Q: How does a binder grip a surface where leucines and a tyrosine lie among charged and polar side chains? That is the problem at this site on the NTF2-related export protein from Strongyloididae.

The target sequence is: MANEKYISVDEKVCEAATNFSRLFFHSFDGKRGALIQMFTLDNPTFVFNGQPYQGYDSIKQFLHDHPDTDHSINVLDGHQVDFNMGYTDPIHMVCSGRVRSGKCVKPFTSTFLLVKEDGLHRAKAVQMRYLY

The starting nanobody is: EVQLLESGGGEVQPGGSLRLSCAASGFTFSDYIMSWYRQAPGKQREWVSHIVFDGMTNYAESVKGRFTISRDNAKNTLYLQMSSLRAEDTAVYYCARWSFKGGRFGYVWGQGTLVTVKP

Predicted complex (target, then binder):
């Protein structure tokens, strides 16, 4: 019974979350210019260490200015949510792990709201925090 | 200066096969999600398939198992291998590249290539 609540996450939802997280962080670390394509068409948000970046231009500038990184994910949870907001296939995703930036390795956490657009899950909202 | 040039359309019998190509120029092709859309006469343009820059692919349910999207990053070319074609696959097929301008997501489109599946 306890496993059923954890397993109640649709197998397709778990697969989508896994695929998104792998591509997101590989792009963040090794193909950052392409990462903006993983955000929704409609006014996405990115919050980094409490600082909000609203919309395409602000997020693109943040990503451009952010130092080189190497993220490793230790924990990934994802589940379908119903915000009753008209989103297609919304997924809430939480991950944590470690990030290498220069000589430092730090814990990080990140949360995502994903929505589906033309067969592709994209980030509507991202919150990311590096722990010092 | 971004250009997308589709080719490979034509007439085919039901159950037949065609391979569409899209030659891309004016951008770093390997960095982009690429898509195929199609538009039948009098209907709205509909998504067919996409391929992400890491090679992951997805398909509309109506074409899954019959169509295969692929890319050759060395040749800046996107492909759509179509098999088991049906009359309802008759449409102009468009290559599309992701675009984000003026705060809005959209696509840069090619001119299209006509696929006709005749009875």
């Amino acid at each position: 019974m306890a496993n059923e609540k954890y397993i109640s996450v649709d197998e397709k939802v778990c697969e989508a979350a896994t695929n998104f997280s792998r591509l997101f962080f590989h792009s963040f670390d090794g193909k950052r210019g392409a990462l903006i394509q993983m955000f929704t068409l409609d006014n996405p948000t990115f919050v980094f260490n409490g600082q909000p970046y609203q919309g395409y231009d602000s997020i693109k500038q943040f990503l451009h200015d952010h130092p080189d990184t190497d993220h490793s994910i230790n924990v990934l949870d994802g589940h379908q949510v119903d915000f009753n907001m008209g989103y297609t296939d919304p997924i809430h995703m939480v991950c944590s792990g470690r990030v290498r930036s220069g000589k430092c390795v730090k814990p990080f956490t990140s949360t995502f709201l994903l929505v589906k657009e033309d067969g592709l899950h994209r980030a509507k909202a991202v919150q990311m925090r590096y722990l010092y | 200066e971004v250009q997308l040039l589709e080719s490979g359309g034509g007439e085919v019998q039901p159950g037949g096969s065609l391979r569409l190509s899209c030659a891309a120029s004016g951008f770093t092709f390997s960095d982009y999600i690429m898509s195929w859309y199609r538009q039948a006469p009098g209907k709205q343009r509909e998504w067919v398939s996409h391929i992400v820059f890491d090679g992951m692919t997805n398909y509309a349910e109506s074409v899954k198992g019959r169509f295969t999207i692929s890319r050759d990053n060395a040749k800046n070319t996107l492909y759509l291998q179509m098999s088991s074609l049906r009359a309802e696959d008759t449409a102009v097929y468009y290559c599309a590249r992701w675009s984000f301008k003026g705060g809005r997501f959209g696509y840069v489109w090619g001119q299209g290539t006509l696929v006709t599946v005749k009875p």

A: It has to cover the greasy patches while leaving polar groups with partners or water. All structures and outcomes here are computed, and none is measured. Numbering runs sequentially along each chain, without an antibody scheme. Each candidate carries nanobody mutations made on the running best, initially the starting design.

Q: What does Asp54Lys do in CDR2?

A: The modelled interface deteriorates sharply. Asp54 rests against target Leu23, whereas the lysine candidate has no reliable predicted placement. Reversed charge or extra length could be responsible, but a contact with leucine does not settle which.

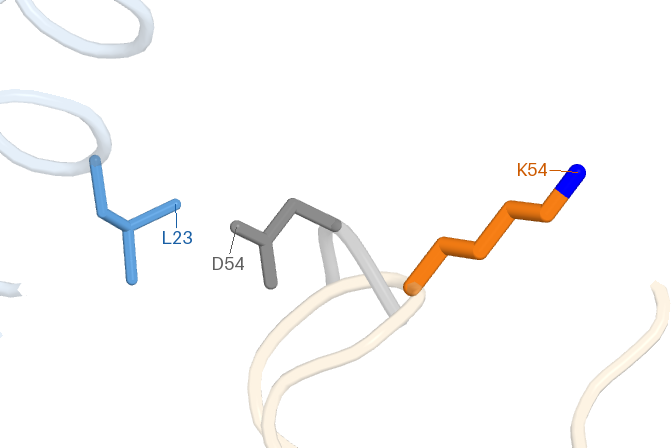
Asp54Lys beside target Leu23, with the old side chain gray, the new one orange and target residues blue. Here and below, any dashes link polar atoms that lie close in one sampled model; a bond that most other predictions lack is treated as absent in the text.

Q: And Trp98Asp, in CDR3?

A: It is expected to reduce affinity greatly. The tryptophan lies against target Ile36, Gln37 and Tyr56, and with aspartate no convincing complex emerges. A short, charged group is probably a poor cover for this largely nonpolar patch.

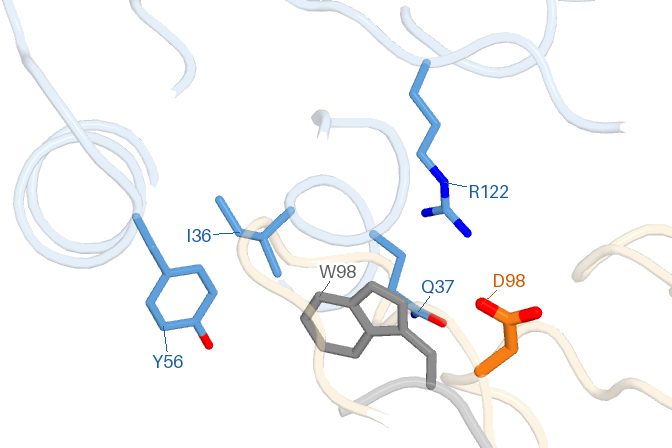
Trp98Asp laid onto the earlier design's pose, with target Ile36, Gln37, Tyr56 and Arg122.

Q: How does Val52Trp fare in CDR2?

A: The modelled interface deteriorates. Valine touches target Leu23, and tryptophan also reaches Met38 and Leu120, but binder His50 loses its contact with target Gly119. The large ring may gain its reach by disturbing its neighbours.

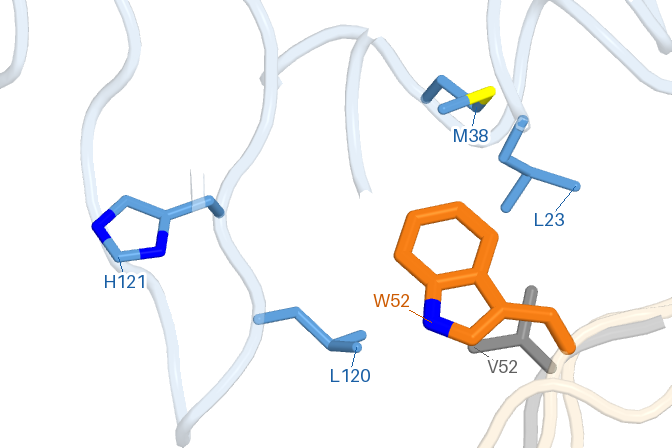
Val52Trp with target Leu23, Met38, Leu120 and His121.

Q: What about Phe53His + Phe100Ile, spanning CDR2 and CDR3?

A: Together they are expected to reduce affinity. Histidine keeps the contacts with target Leu23 and Ala34 and adds a hydrogen bond to Ser27, but gives up Gln37. Ile100 retains target Tyr56 and adds Ile36, while binder Trp98 loses Tyr56. Phenylalanine may cover these patches better, though neither mutation can be blamed alone.

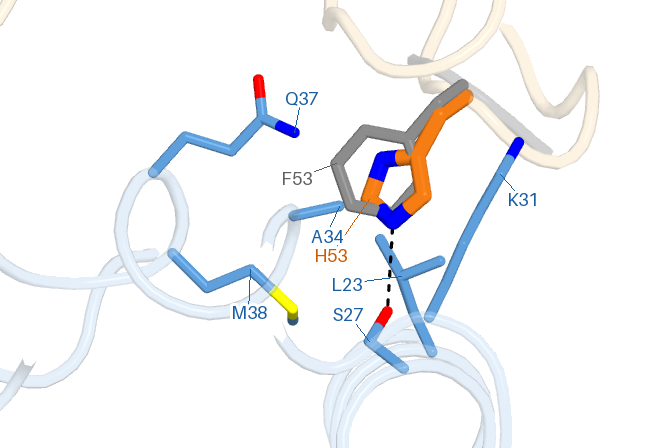
Phe53His with target Leu23, Ser27, Lys31, Ala34, Gln37 and Met38.

Q: What happens with Asn58Arg in CDR2?

A: A large drop in affinity is predicted. Asparagine only grazes target Gly119, yet with arginine the nanobody's placement becomes uncertain. So light a contact explains little, although a long, positive side chain may be hard to accommodate here.

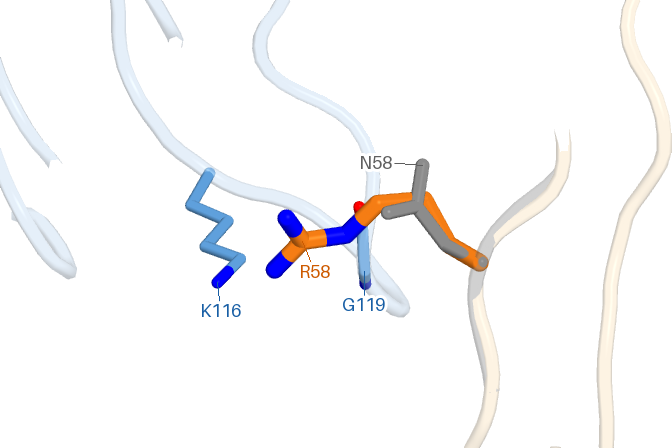
Asn58Arg laid onto the earlier design's pose, near target Lys116 and Gly119.

Q: And Ile33Asn, in CDR1?

A: The modelled interface deteriorates severely. Ile33 meets target Gln37 through both packing and a backbone hydrogen bond, while the asparagine candidate has no dependable pose. Asparagine offers the same backbone groups, so the branched, nonpolar side chain may be what holds this segment in position.

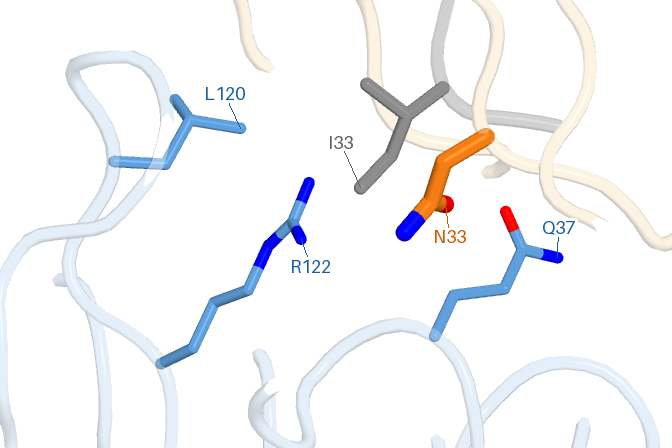
Ile33Asn with target Gln37, Leu120 and Arg122.

Q: What does Phe105Ala do in CDR3?

A: The modelled interface improves, and this candidate becomes the running best. Phenylalanine contacts target Leu41 and Arg122, whereas alanine keeps Leu41 and exchanges Arg122 for Tyr56. A methyl group plausibly lets the loop settle against the leucine and tyrosine in a way the ring prevents.

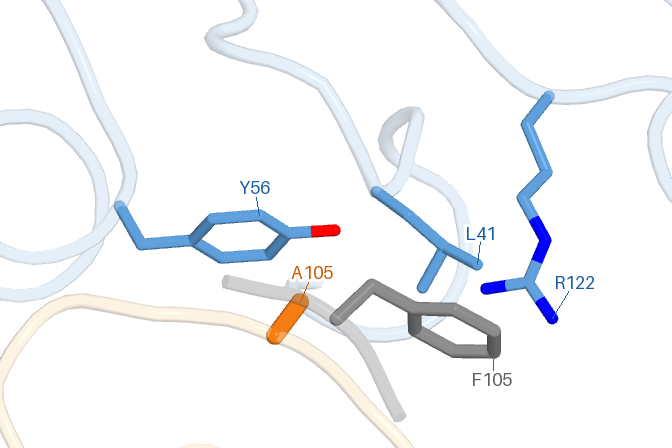
Phe105Ala with target Leu41, Tyr56 and Arg122.

Q: With Ala105 in place, what comes of Trp98Leu?

A: It is expected to enhance affinity greatly, and it is carried forward. Leucine leaves the tryptophan's partners, target Ile36, Gln37 and Tyr56, and sits against Leu41. Binder Phe100 picks up target Ile36 and Gln37 and leaves Asp57, while binder Asp31 gains packing against target Lys31. The smaller residue seems to free the patch for Phe100 while remaining nonpolar itself, unlike aspartate.

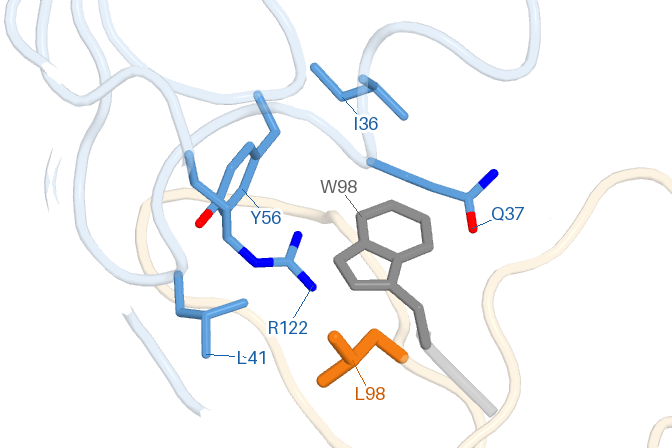
Trp98Leu with target Ile36, Gln37, Leu41, Tyr56 and Arg122.

Q: How does Ile33Pro + Phe100Glu compare with that?

A: The modelled interface deteriorates drastically, and no trustworthy pose remains. In the running best, Ile33 bonds to target Gln37 through its backbone, and Phe100 nestles among target Ile36, Gln37, Leu41 and Tyr56, with a backbone hydrogen bond to Lys60. Proline lacks an amide hydrogen, and glutamate brings charge to a greasy patch. Either could be costly.

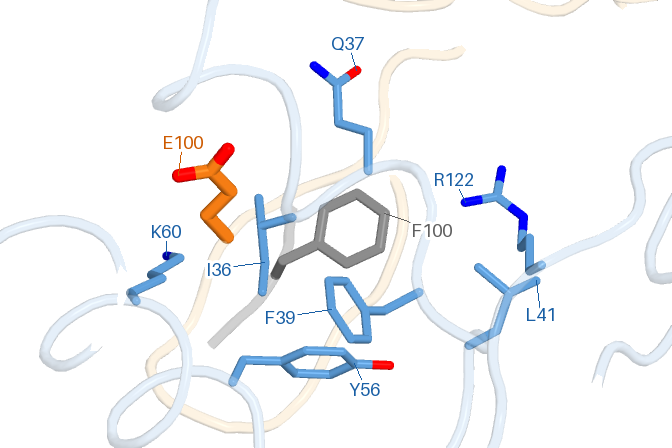
Phe100Glu laid onto the earlier design's pose, with target residues including Ile36, Gln37, Leu41, Tyr56 and Lys60.

Q: What about Asp54Phe?

A: Predicted affinity falls steeply. The ring keeps target Leu23 and adds His26, while neighbouring binder Phe53 trades target Gln37 for Lys31. Since lysine also does badly here, the position appears to prefer a small or acidic side chain.

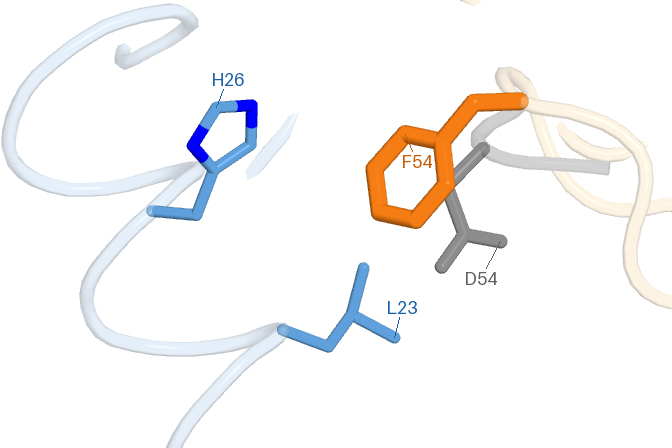
Asp54Phe with target Leu23 and His26.

Q: And Tyr32Thr + His50Asn, in CDR1 and CDR2?

A: This pair improves the modelled interface, and both mutations join the running best. Threonine only brushes target Gln37, where tyrosine packs against it. Asn50 preserves histidine's hydrogen bond to the backbone of target Asp118 but sheds Gly119 and Leu120. Binder Val52 now reaches target Leu120, and binder Phe53 gains target Lys31. Smaller residues may let CDR2 seat better, but the credit cannot be divided.

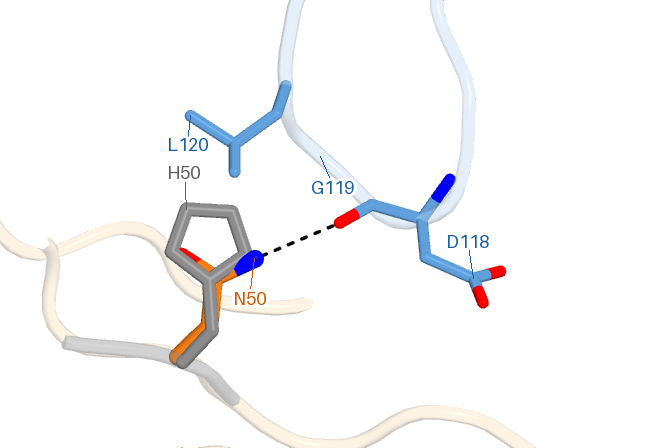
His50Asn with target Asp118, Gly119 and Leu120.

Q: What follows from Lys101Leu + Ala105Gly in CDR3?

A: The combination is expected to reduce affinity. Lys101 skims target Tyr56, Asp57 and Lys60, and leucine finds no lasting partner. Glycine loses alanine's backbone hydrogen bond with target Leu41 and most of its packing against Leu41 and Tyr56. Binder Phe100 and Gly102 also lose backbone bonds to the target. Removing the methyl may loosen the loop, though the leucine could contribute.

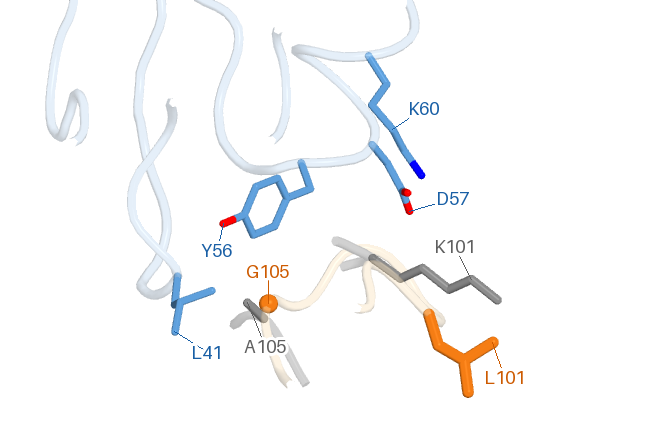
Lys101Leu + Ala105Gly with target Leu41, Tyr56, Asp57 and Lys60.

Q: How does Leu98Pro fare?

A: The modelled interface deteriorates. Proline gives up target Leu41 and makes only glancing contact with Gln37. Binder Tyr107 gains contact with that leucine, apparently without making up for the lost nonpolar fit or proline's constraint on the backbone.

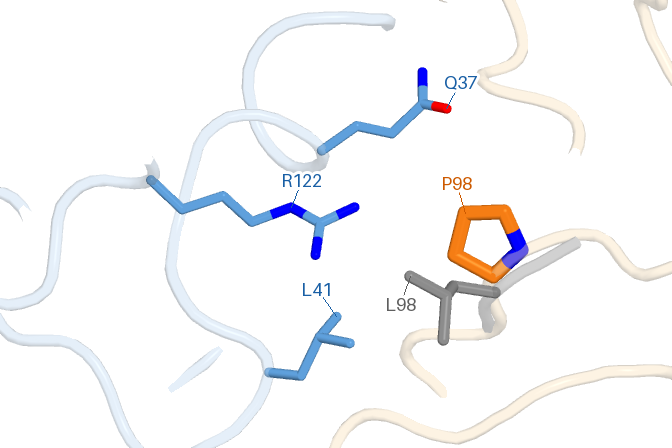
Leu98Pro with target Gln37, Leu41 and Arg122.

Q: And Leu98Phe + Gly102Lys?

A: A large reduction in affinity is expected. Phe98 keeps target Leu41 and adds Gln37 and Tyr56, but Lys102 loses glycine's backbone hydrogen bond with Tyr56. Binder Phe100 lets go of target Leu41 and Lys60, and binder Gly103 loses its bond with target Asn43. The ring may crowd Phe100, or the turn may need glycine's flexibility; this pair cannot distinguish the two.

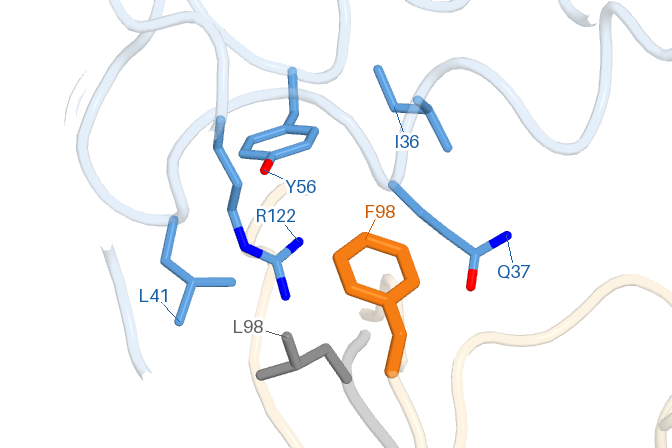
Leu98Phe with target Ile36, Gln37, Leu41, Tyr56 and Arg122.

Q: What does Lys101Tyr do?

A: The modelled interface is about as good as before, so the running best keeps lysine. Both residues merely skirt target Tyr56, Asp57 and Lys60, which may explain the tolerance. Binder Tyr37 loses packing against target Asp118 without evident cost.

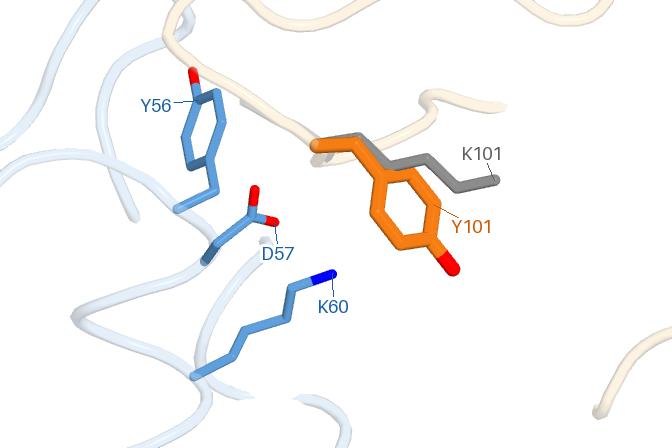
Lys101Tyr with target Tyr56, Asp57 and Lys60.

Q: What about Asn50Arg?

A: It is expected to reduce affinity substantially. Arginine touches target Leu120 but forfeits the hydrogen bond to the Asp118 backbone and brings its positive charge near target Arg122. Binder Val52, Asn58 and Phe100 also lose contacts. Repulsion and bulk probably both matter, since the shorter histidine and asparagine each make the bond.

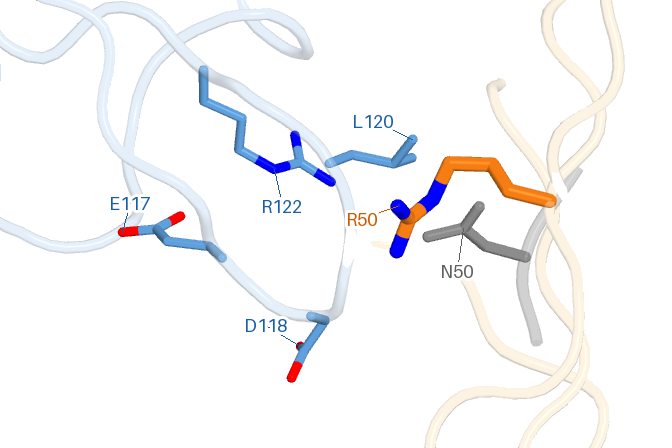
Asn50Arg with target Glu117, Asp118, Leu120 and Arg122.

Q: How does Thr32Phe compare?

A: Predicted affinity is essentially unchanged, and threonine stays. The ring turns a faint contact with target Gln37 into proper packing, but that packing seems to add little.

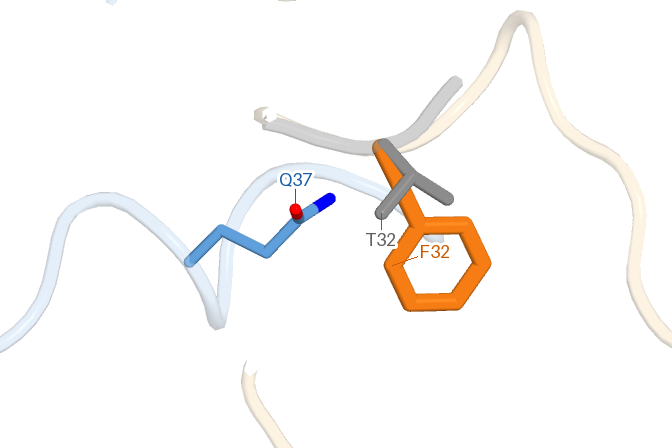
Thr32Phe beside target Gln37.

Q: And Gly103Trp, in CDR3?

A: The modelled interface holds roughly steady, so the mutation is not kept. Tryptophan preserves glycine's backbone hydrogen bond with target Asn43 and adds packing against Asn43, Gln54 and Gly55. Covering this rather polar surface may bring little net benefit.

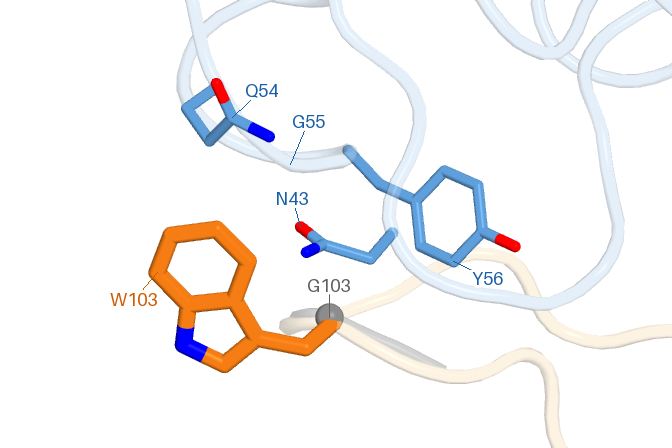
Gly103Trp with target Asn43, Gln54, Gly55 and Tyr56.

Q: Which candidate is best overall?

A: The one carrying Tyr32Thr + His50Asn + Trp98Leu + Phe105Ala. Its interface is confidently modelled and greatly improved over the start.

Its sequence is: EVQLLESGGGEVQPGGSLRLSCAASGFTFSDTIMSWYRQAPGKQREWVSNIVFDGMTNYAESVKGRFTISRDNAKNTLYLQMSSLRAEDTAVYYCARLSFKGGRAGYVWGQGTLVTVKP

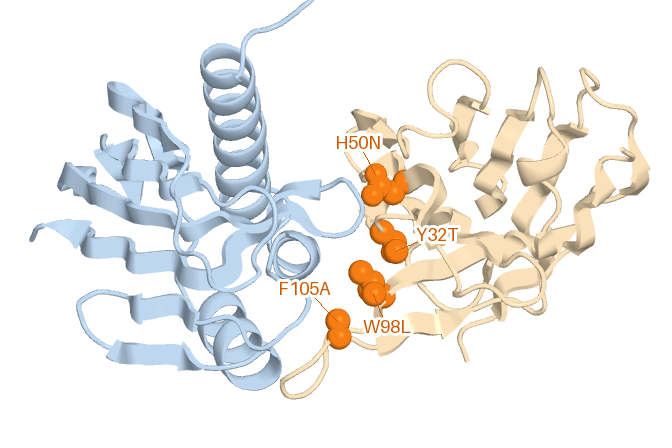
The whole final complex, with the target pale blue, the binder pale orange and side chains that differ from the start as orange spheres.

Q: What does this target want from a binder?

A: The predictions favor a CDR3 with Phe100 against target Ile36, Gln37, Leu41 and Tyr56, supported by modest nonpolar residues: leucine at 98 and alanine at 105. Backbone hydrogen bonds from binder positions 100, 102, 103 and 105 fasten the loop, and binder Arg104 pairs with target Asp42.

Elsewhere they favor keeping binder Ile33 against target Gln37, binder Val52 and Phe53 over target Leu120 and Leu23, and short polar or acidic residues at binder positions 50, 54 and 58, as in Asn50, Asp54 and Asn58. Binder Asp31 forms a salt bridge with target Lys31, and binder Tyr37, Trp47 and Tyr107 meet target Asp118, although no candidate tests these. Binder positions 32, 101 and 103 accept aromatic rings without predicted gain.

The predictions argue against long positive side chains at binder positions 50, 54 and 58, large rings at 52, 54 and 105, and tryptophan, aspartate or proline at 98. Extra contacts from a bigger residue are no sign of a better design when its neighbours lose theirs.